A tryptophan on an exposed strand of the target, a putative bacterial pterin-4-alpha-carbinolamine dehydratase, marked the site addressed by this 65-residue minibinder. All structures and binding outcomes described here were computed, and none came from an assay.

Target sequence: MPGRGKRAKAPAKAKAGKSTSGLTGWNKVSGRDAIAKTFVFPDFNQAFSFMGRVAMEAERLGHHPEWRNDYNRVEVTLTTHKVGRVTSRDIAFAKIIDQLAGLA

Starting binder: QSEDEKIMEFLKKNKAIYELLKKTPGIEMSEDMDRLLEKILNTDLDKSPKINRELYREYERITSQ

This is the structural model for those sequences.
Amino acid sequence: MPGRGKRAKAPAKAKAGKSTSGLTGWNKVSGRDAIAKTFVFPDFNQAFSFMGRVAMEAERLGHHPEWRNDYNRVEVTLTTHKVGRVTSRDIAFAKIIDQLAGLA
Amino acid sequence: QSEDEKIMEFLKKNKAIYELLKKTPGIEMSEDMDRLLEKILNTDLDKSPKINRELYREYERITSQ
């Protein structure tokens, strides 16, 4: 019995790419040691609410994304600036962000 | 709940979110939306129903493009 029940859900209708670090939809940024994912929501209000939830986790973790919002789209880029590369902190945060995006 | 109360609640939610986001380095938003959010940040939302309606109208204009 799954089992298949809705464990990992791509947020919204954005493209879910293949995982490169055990993640779904996060892709390596060209020319940079960073991972990024674009989240698309039905409207700005939902995108902005998602950003607020991510910001609260960023404060709690002391680890902040680079991000861009264009109305209903949120582009999130993760890397650990002190070392200039993706670390386990980025991978853990990516999983949290995916969970926040999948919540309604 | 009156329309003015709905508008005020909407703007308060966005103001709170924007305050959190301003603590986070590296955020980039569209210029029009960033400007609107700055106006919201600087408005006394509890005492400004006319201004709140104008801000909400601007929100609708920006998001309907």

That tryptophan, Trp67, lay beside a target helix bearing Phe44, Phe48 and Met51. The binder's first helix rested against this helix, and the following loop formed backbone hydrogen bonds with target Trp67 and Asn69. Its second and third helices reached target Phe44, Phe48 and Tyr71. Each candidate was made from the best design so far, called the parent.

## Candidate 1: I27A

Predicted affinity for the target following I27A decreased relative to the parent. Ile27, in the binder's loop, had rested against target Met51 and Trp67, whereas alanine reached only Trp67, probably leaving this hydrophobic patch underfilled. Elsewhere, binder Glu28 lost its salt bridge to target Arg68, and binder Gln65 gained a hydrogen bond to target Tyr71.

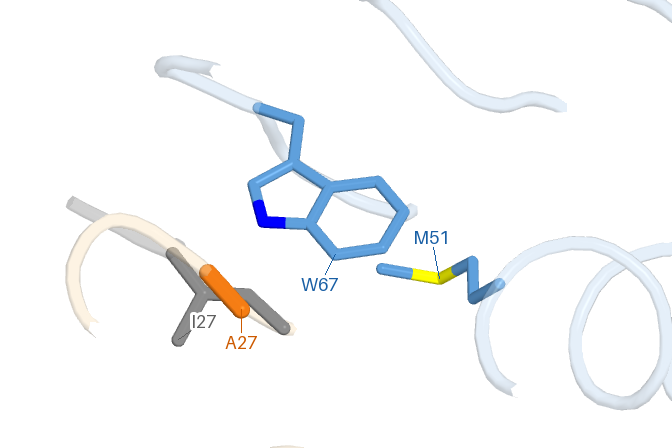
I27A, with the old side chain in gray, the new one in orange, and target Met51 and Trp67 in blue. In every panel, a dashed line is a polar contact in that particular model; the text goes by what most predictions agree on, which may be fewer bonds.

## Candidate 2: M29F

Given M29F, modelled binding dropped. Met29 in the binder's loop had touched target Phe44, Phe48 and Asn69, and phenylalanine exchanged the Phe44 contact for one with Met51. A flexible methionine may have followed this surface better than a rigid ring could.

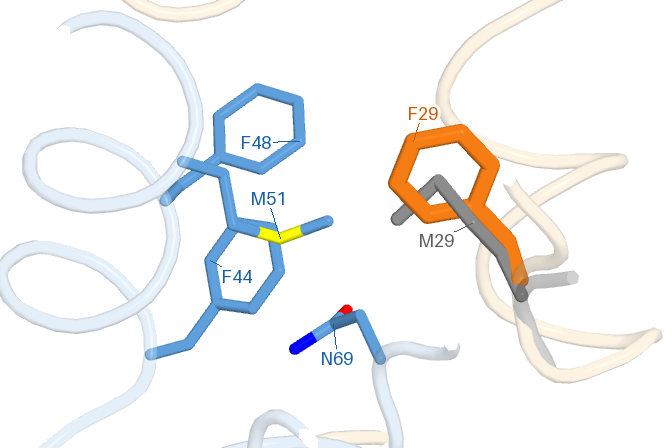
M29F beside target Phe44, Phe48, Met51 and Asn69.

## Candidate 3: I17Y

In the I17Y variant, the association with the target was predicted to be far weaker than in the parent. Ile17, on the binder's first helix, had sat against target Phe48 and Gly52. The variant could not be placed reliably, so its contacts were unknown. Glycine lets a neighbouring helix come close, and tyrosine was plausibly too large for that gap.

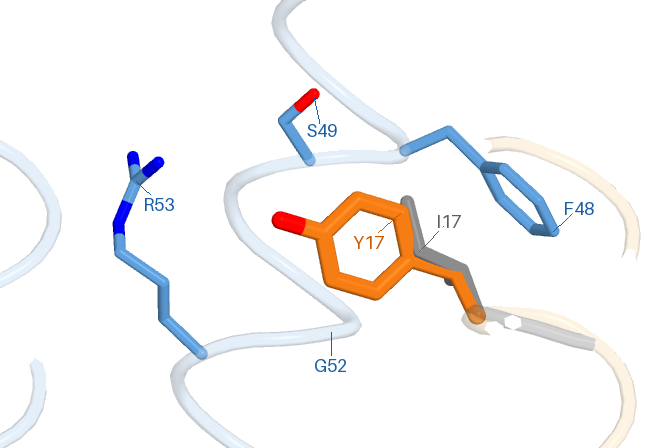
I17Y laid onto the parent's pose, with target Phe48, Ser49, Gly52 and Arg53.

## Candidate 4: L21F

Following L21F, computed affinity decreased sharply. Leu21, a turn further along the binder's first helix, had nestled among target Phe48, Met51 and Trp67. No dependable bound arrangement emerged for the variant, so crowding of this hollow by the larger ring was only a possible explanation.

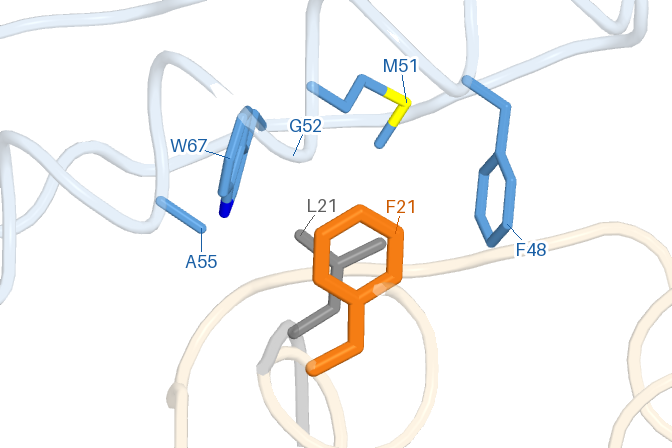
L21F among target Phe48, Met51, Gly52, Ala55 and Trp67.

## Candidate 5: Y18I

With Y18I, predicted binding fell steeply. Tyr18 on the binder's first helix had leaned against target Phe48, and the variant's position on the target was uncertain. Isoleucine is shorter and branches near the backbone, so it may have been unable to replace the contact between aromatic side chains.

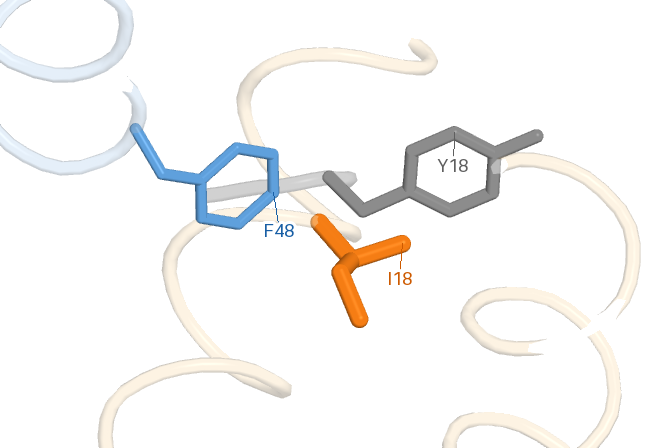
Y18I next to target Phe48.

## Candidate 6: L21T

The L21T variant was expected to hold the target more weakly than the parent did. Threonine kept the contact with target Met51 but lost Phe48 and Trp67, suggesting that it was too small and polar for the hollow. Binder Lys13 also lost its hydrogen bond to target Ser49, and binder Asn14 its contact with Phe48.

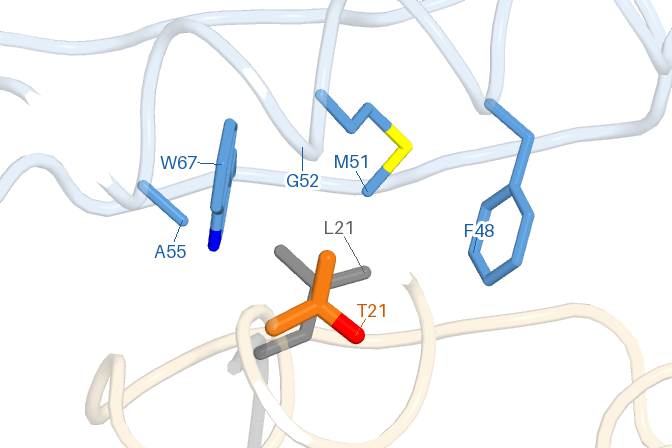
L21T with target Phe48, Met51, Gly52, Ala55 and Trp67.

## Candidate 7: P25K/I27F

Predicted affinity following P25K/I27F increased over the parent, which was still the starting design. In the binder's loop, Pro25 had only grazed target His64 and Pro65, and lysine made no lasting contact. Phe27 met target Met51 and Trp67 as isoleucine had.

A broader side chain may have covered that patch better, consistent with the loss seen for alanine, but removing proline could also have relaxed the loop. Neither substitution was tested alone, and both were carried forward.

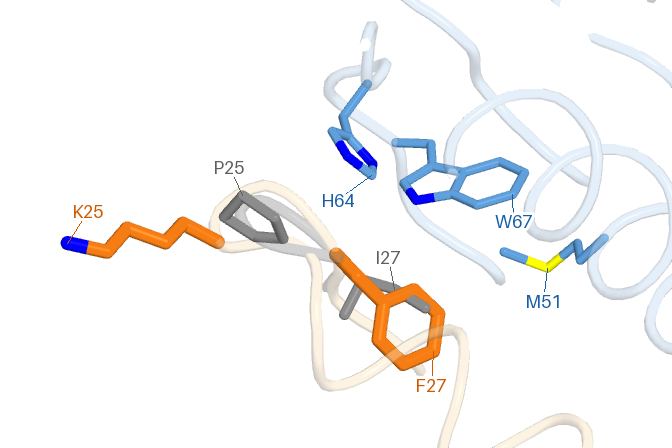
P25K/I27F with target Met51, His64 and Trp67.

## Candidate 8: L21I/M29L

Given L21I/M29L, computed binding dropped. Binder Ile21 retained leucine's contacts with target Phe48, Met51 and Trp67. Met29 in this parent touched target Phe44 and Asn69, while Leu29 reached only Asn69. Binder Thr24 gained packing and a hydrogen bond with Trp67, but binder Leu20 and Ser30 parted from target Ala55 and Tyr71, respectively. Losing Phe44 echoed M29F, although the cost could not be assigned to either substitution.

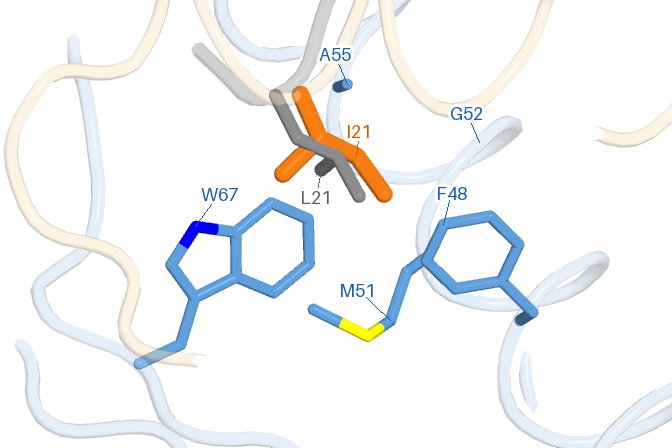
L21I surrounded by target Phe48, Met51, Gly52, Ala55 and Trp67.

## Candidate 9: K13T

In the K13T variant, the modelled interaction was weaker than in the parent. Lys13 on the binder's first helix had formed a hydrogen bond with target Ser49, whereas threonine found no stable partner. Although it can form hydrogen bonds too, threonine was probably too short to span the distance.

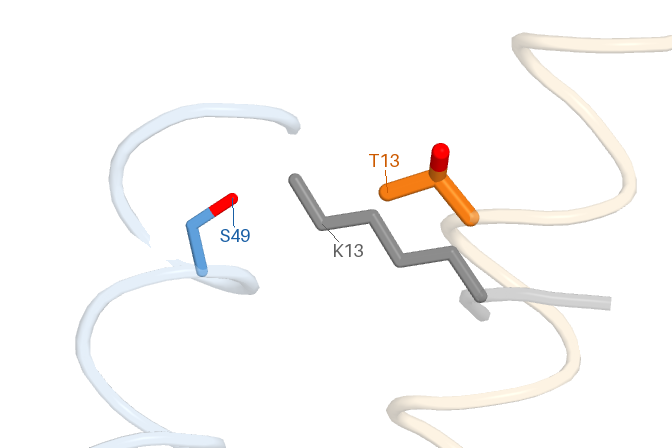
K13T opposite target Ser49.

## Candidate 10: S30P

Following S30P, predicted affinity increased. Ser30, at the end of the binder's loop, had made a backbone hydrogen bond with target Asn69 and touched Tyr71. Proline, which has no backbone amide hydrogen, gave up that bond and lay against target Asn69, Asp70 and Tyr71. The wider packing, perhaps with a stiffer loop, apparently outweighed the loss. S30P joined the parent.

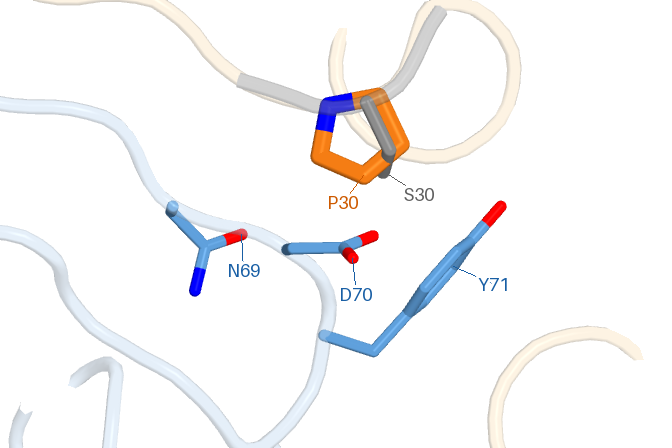
S30P alongside target Asn69, Asp70 and Tyr71.

## Candidate 11: L20G

With L20G, modelled binding dropped a long way. Leu20 on the binder's first helix had covered target Ala55 and Met56, while glycine scarcely reached Ala55. A new hydrogen bond from binder Thr24 to target Trp67 did not compensate. Besides removing hydrophobic surface, glycine may have destabilised the helix.

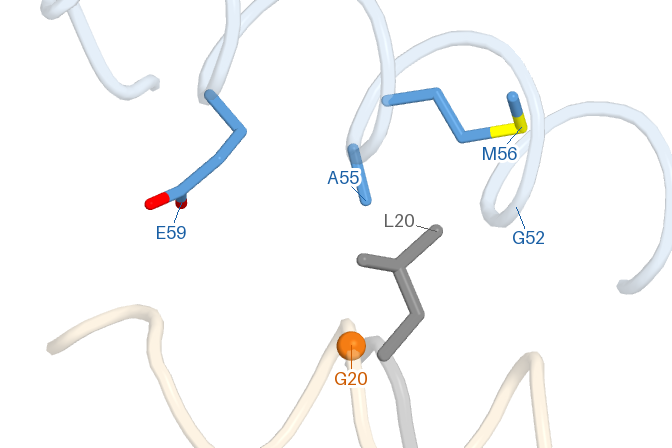
L20G facing target Gly52, Ala55, Met56 and Glu59.

## Candidate 12: G26Y

The G26Y variant was predicted to bind more strongly than the parent. Gly26 in the binder's loop had contributed a backbone hydrogen bond with target Trp67. Tyrosine preserved it and laid its side chain against target Glu66 and His81, so the gain likely came from covering new surface without disturbing the strand pairing. G26Y was carried forward.

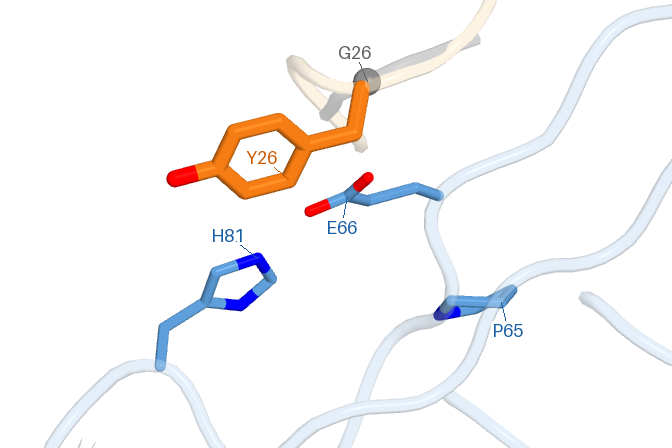
G26Y near target Pro65, Glu66 and His81.

## Candidate 13: L21N

Computed affinity following L21N decreased. Where binder Leu21 had fitted against target Phe48, Met51 and Trp67, asparagine only brushed those residues and Ala55. A polar amide presumably suited the hydrophobic hollow poorly. Together with the earlier substitutions here, this suggested a need for both leucine's size and its nonpolar character.

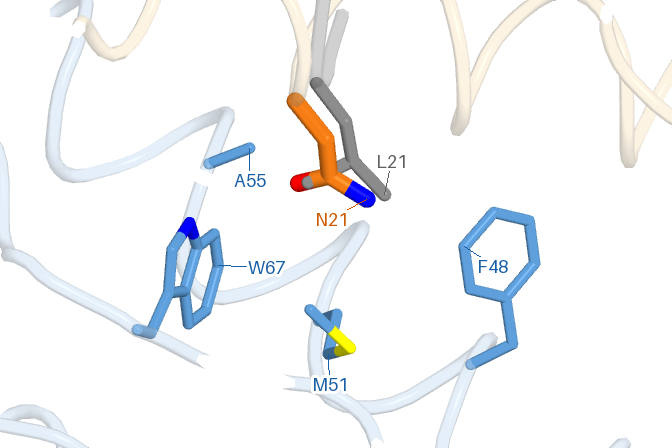
L21N among target Phe48, Met51, Ala55 and Trp67.

## Candidate 14: N14L

Given N14L, predicted binding stayed about level. Asparagine and leucine at this position on the binder's first helix both touched target Phe48, and the added hydrophobicity brought no new partner. The parent kept Asn14.

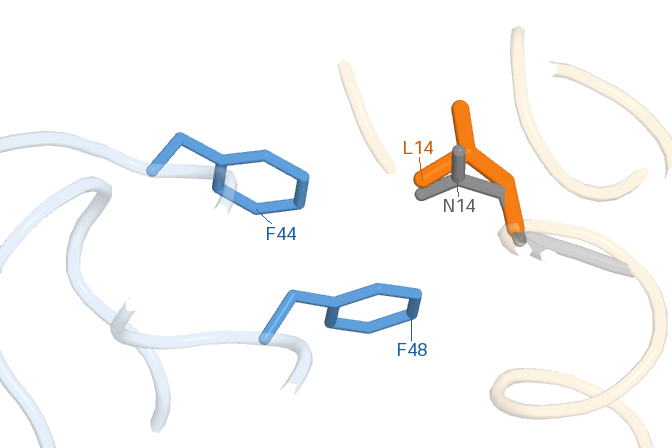
N14L beside target Phe44 and Phe48.

## Candidate 15: Y59A

In the Y59A variant, the computed hold on the target was much weaker than in the parent. Tyr59 on the binder's third helix had rested against target Phe44, and alanine made no persistent contact. Binder Phe10 gained a contact with target Asn45 without making up the difference. The tyrosine ring probably helped bury Phe44 and may also have supported the binder's fold.

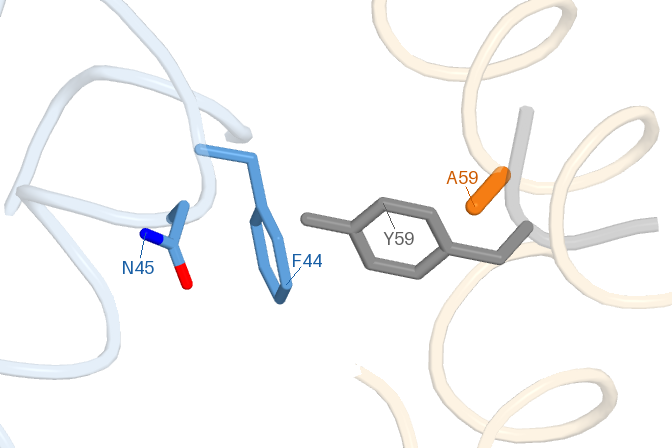
Y59A opposite target Phe44 and Asn45.

## Candidate 16: E28S

Following E28S, predicted affinity was roughly maintained. Serine lost the contact that Glu28 in the binder's loop had made with target Arg68, but kept the backbone hydrogen bonds with target Trp67 and Asn69. This position therefore seemed to work mainly through its backbone. The substitution was not carried forward.

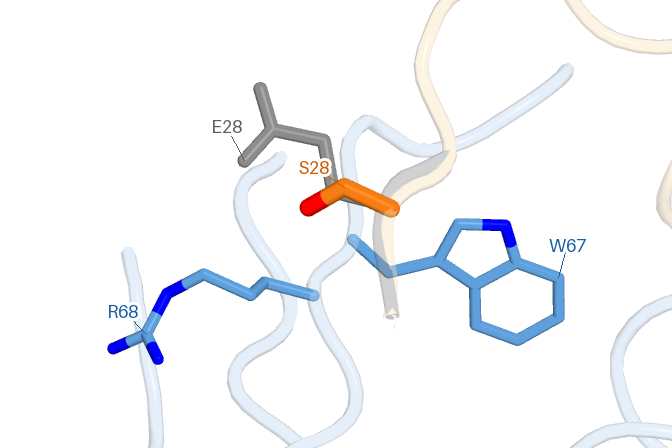
E28S next to target Trp67 and Arg68.

## The resulting design and the target's preferences

The best design was candidate 12, which carried P25K/G26Y/I27F/S30P, all in the loop after the first helix. It was predicted to bind far better than the starting design, with a confidently modelled interface.

Final binder: QSEDEKIMEFLKKNKAIYELLKKTKYFEMPEDMDRLLEKILNTDLDKSPKINRELYREYERITSQ

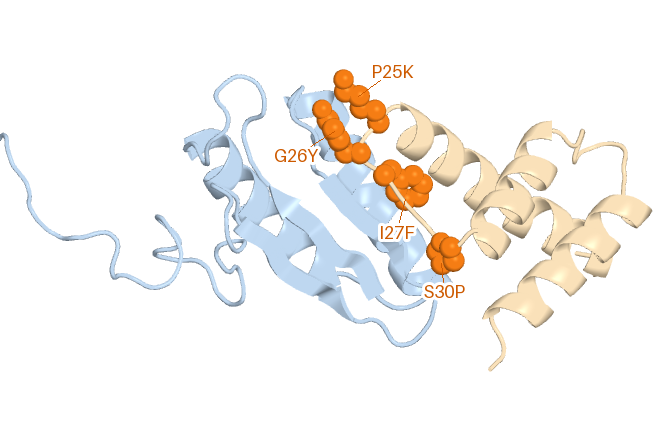
The whole final complex, with the target in pale blue, the binder in pale orange and the side chains that differ from the start as orange spheres.

The predictions favored a binder helix fitted closely to the target helix, with medium-sized aliphatic side chains at Ile17, over target Phe48 and Gly52, and at Leu21, between target Phe48, Met51 and Trp67. They also favored the aromatic binder residues Tyr18 and Tyr59 against target Phe48 and Phe44, respectively, and the long reach of Lys13 to target Ser49. Binder Leu20 was much preferred to glycine, although it was not among the final model's steady contacts.

Along the target strand, the predictions favored a loop that kept its backbone pairing through binder positions 26 and 28 while adding rings: Tyr26 against target Glu66 and His81, Pro30 against target Asn69 through Tyr71, and Phe27, introduced only together with Lys25, against target Met51 and Trp67. Flexible Met29 remained the preferred way for the loop to reach target Phe44, while binder positions 14 and 28 each tolerated the replacement tried. The changes to avoid were bulky rings at binder positions 17 and 21, polar residues at 21, loss of the aromatic ring at 18 or 59, and shortened side chains at 13, 20 and 27.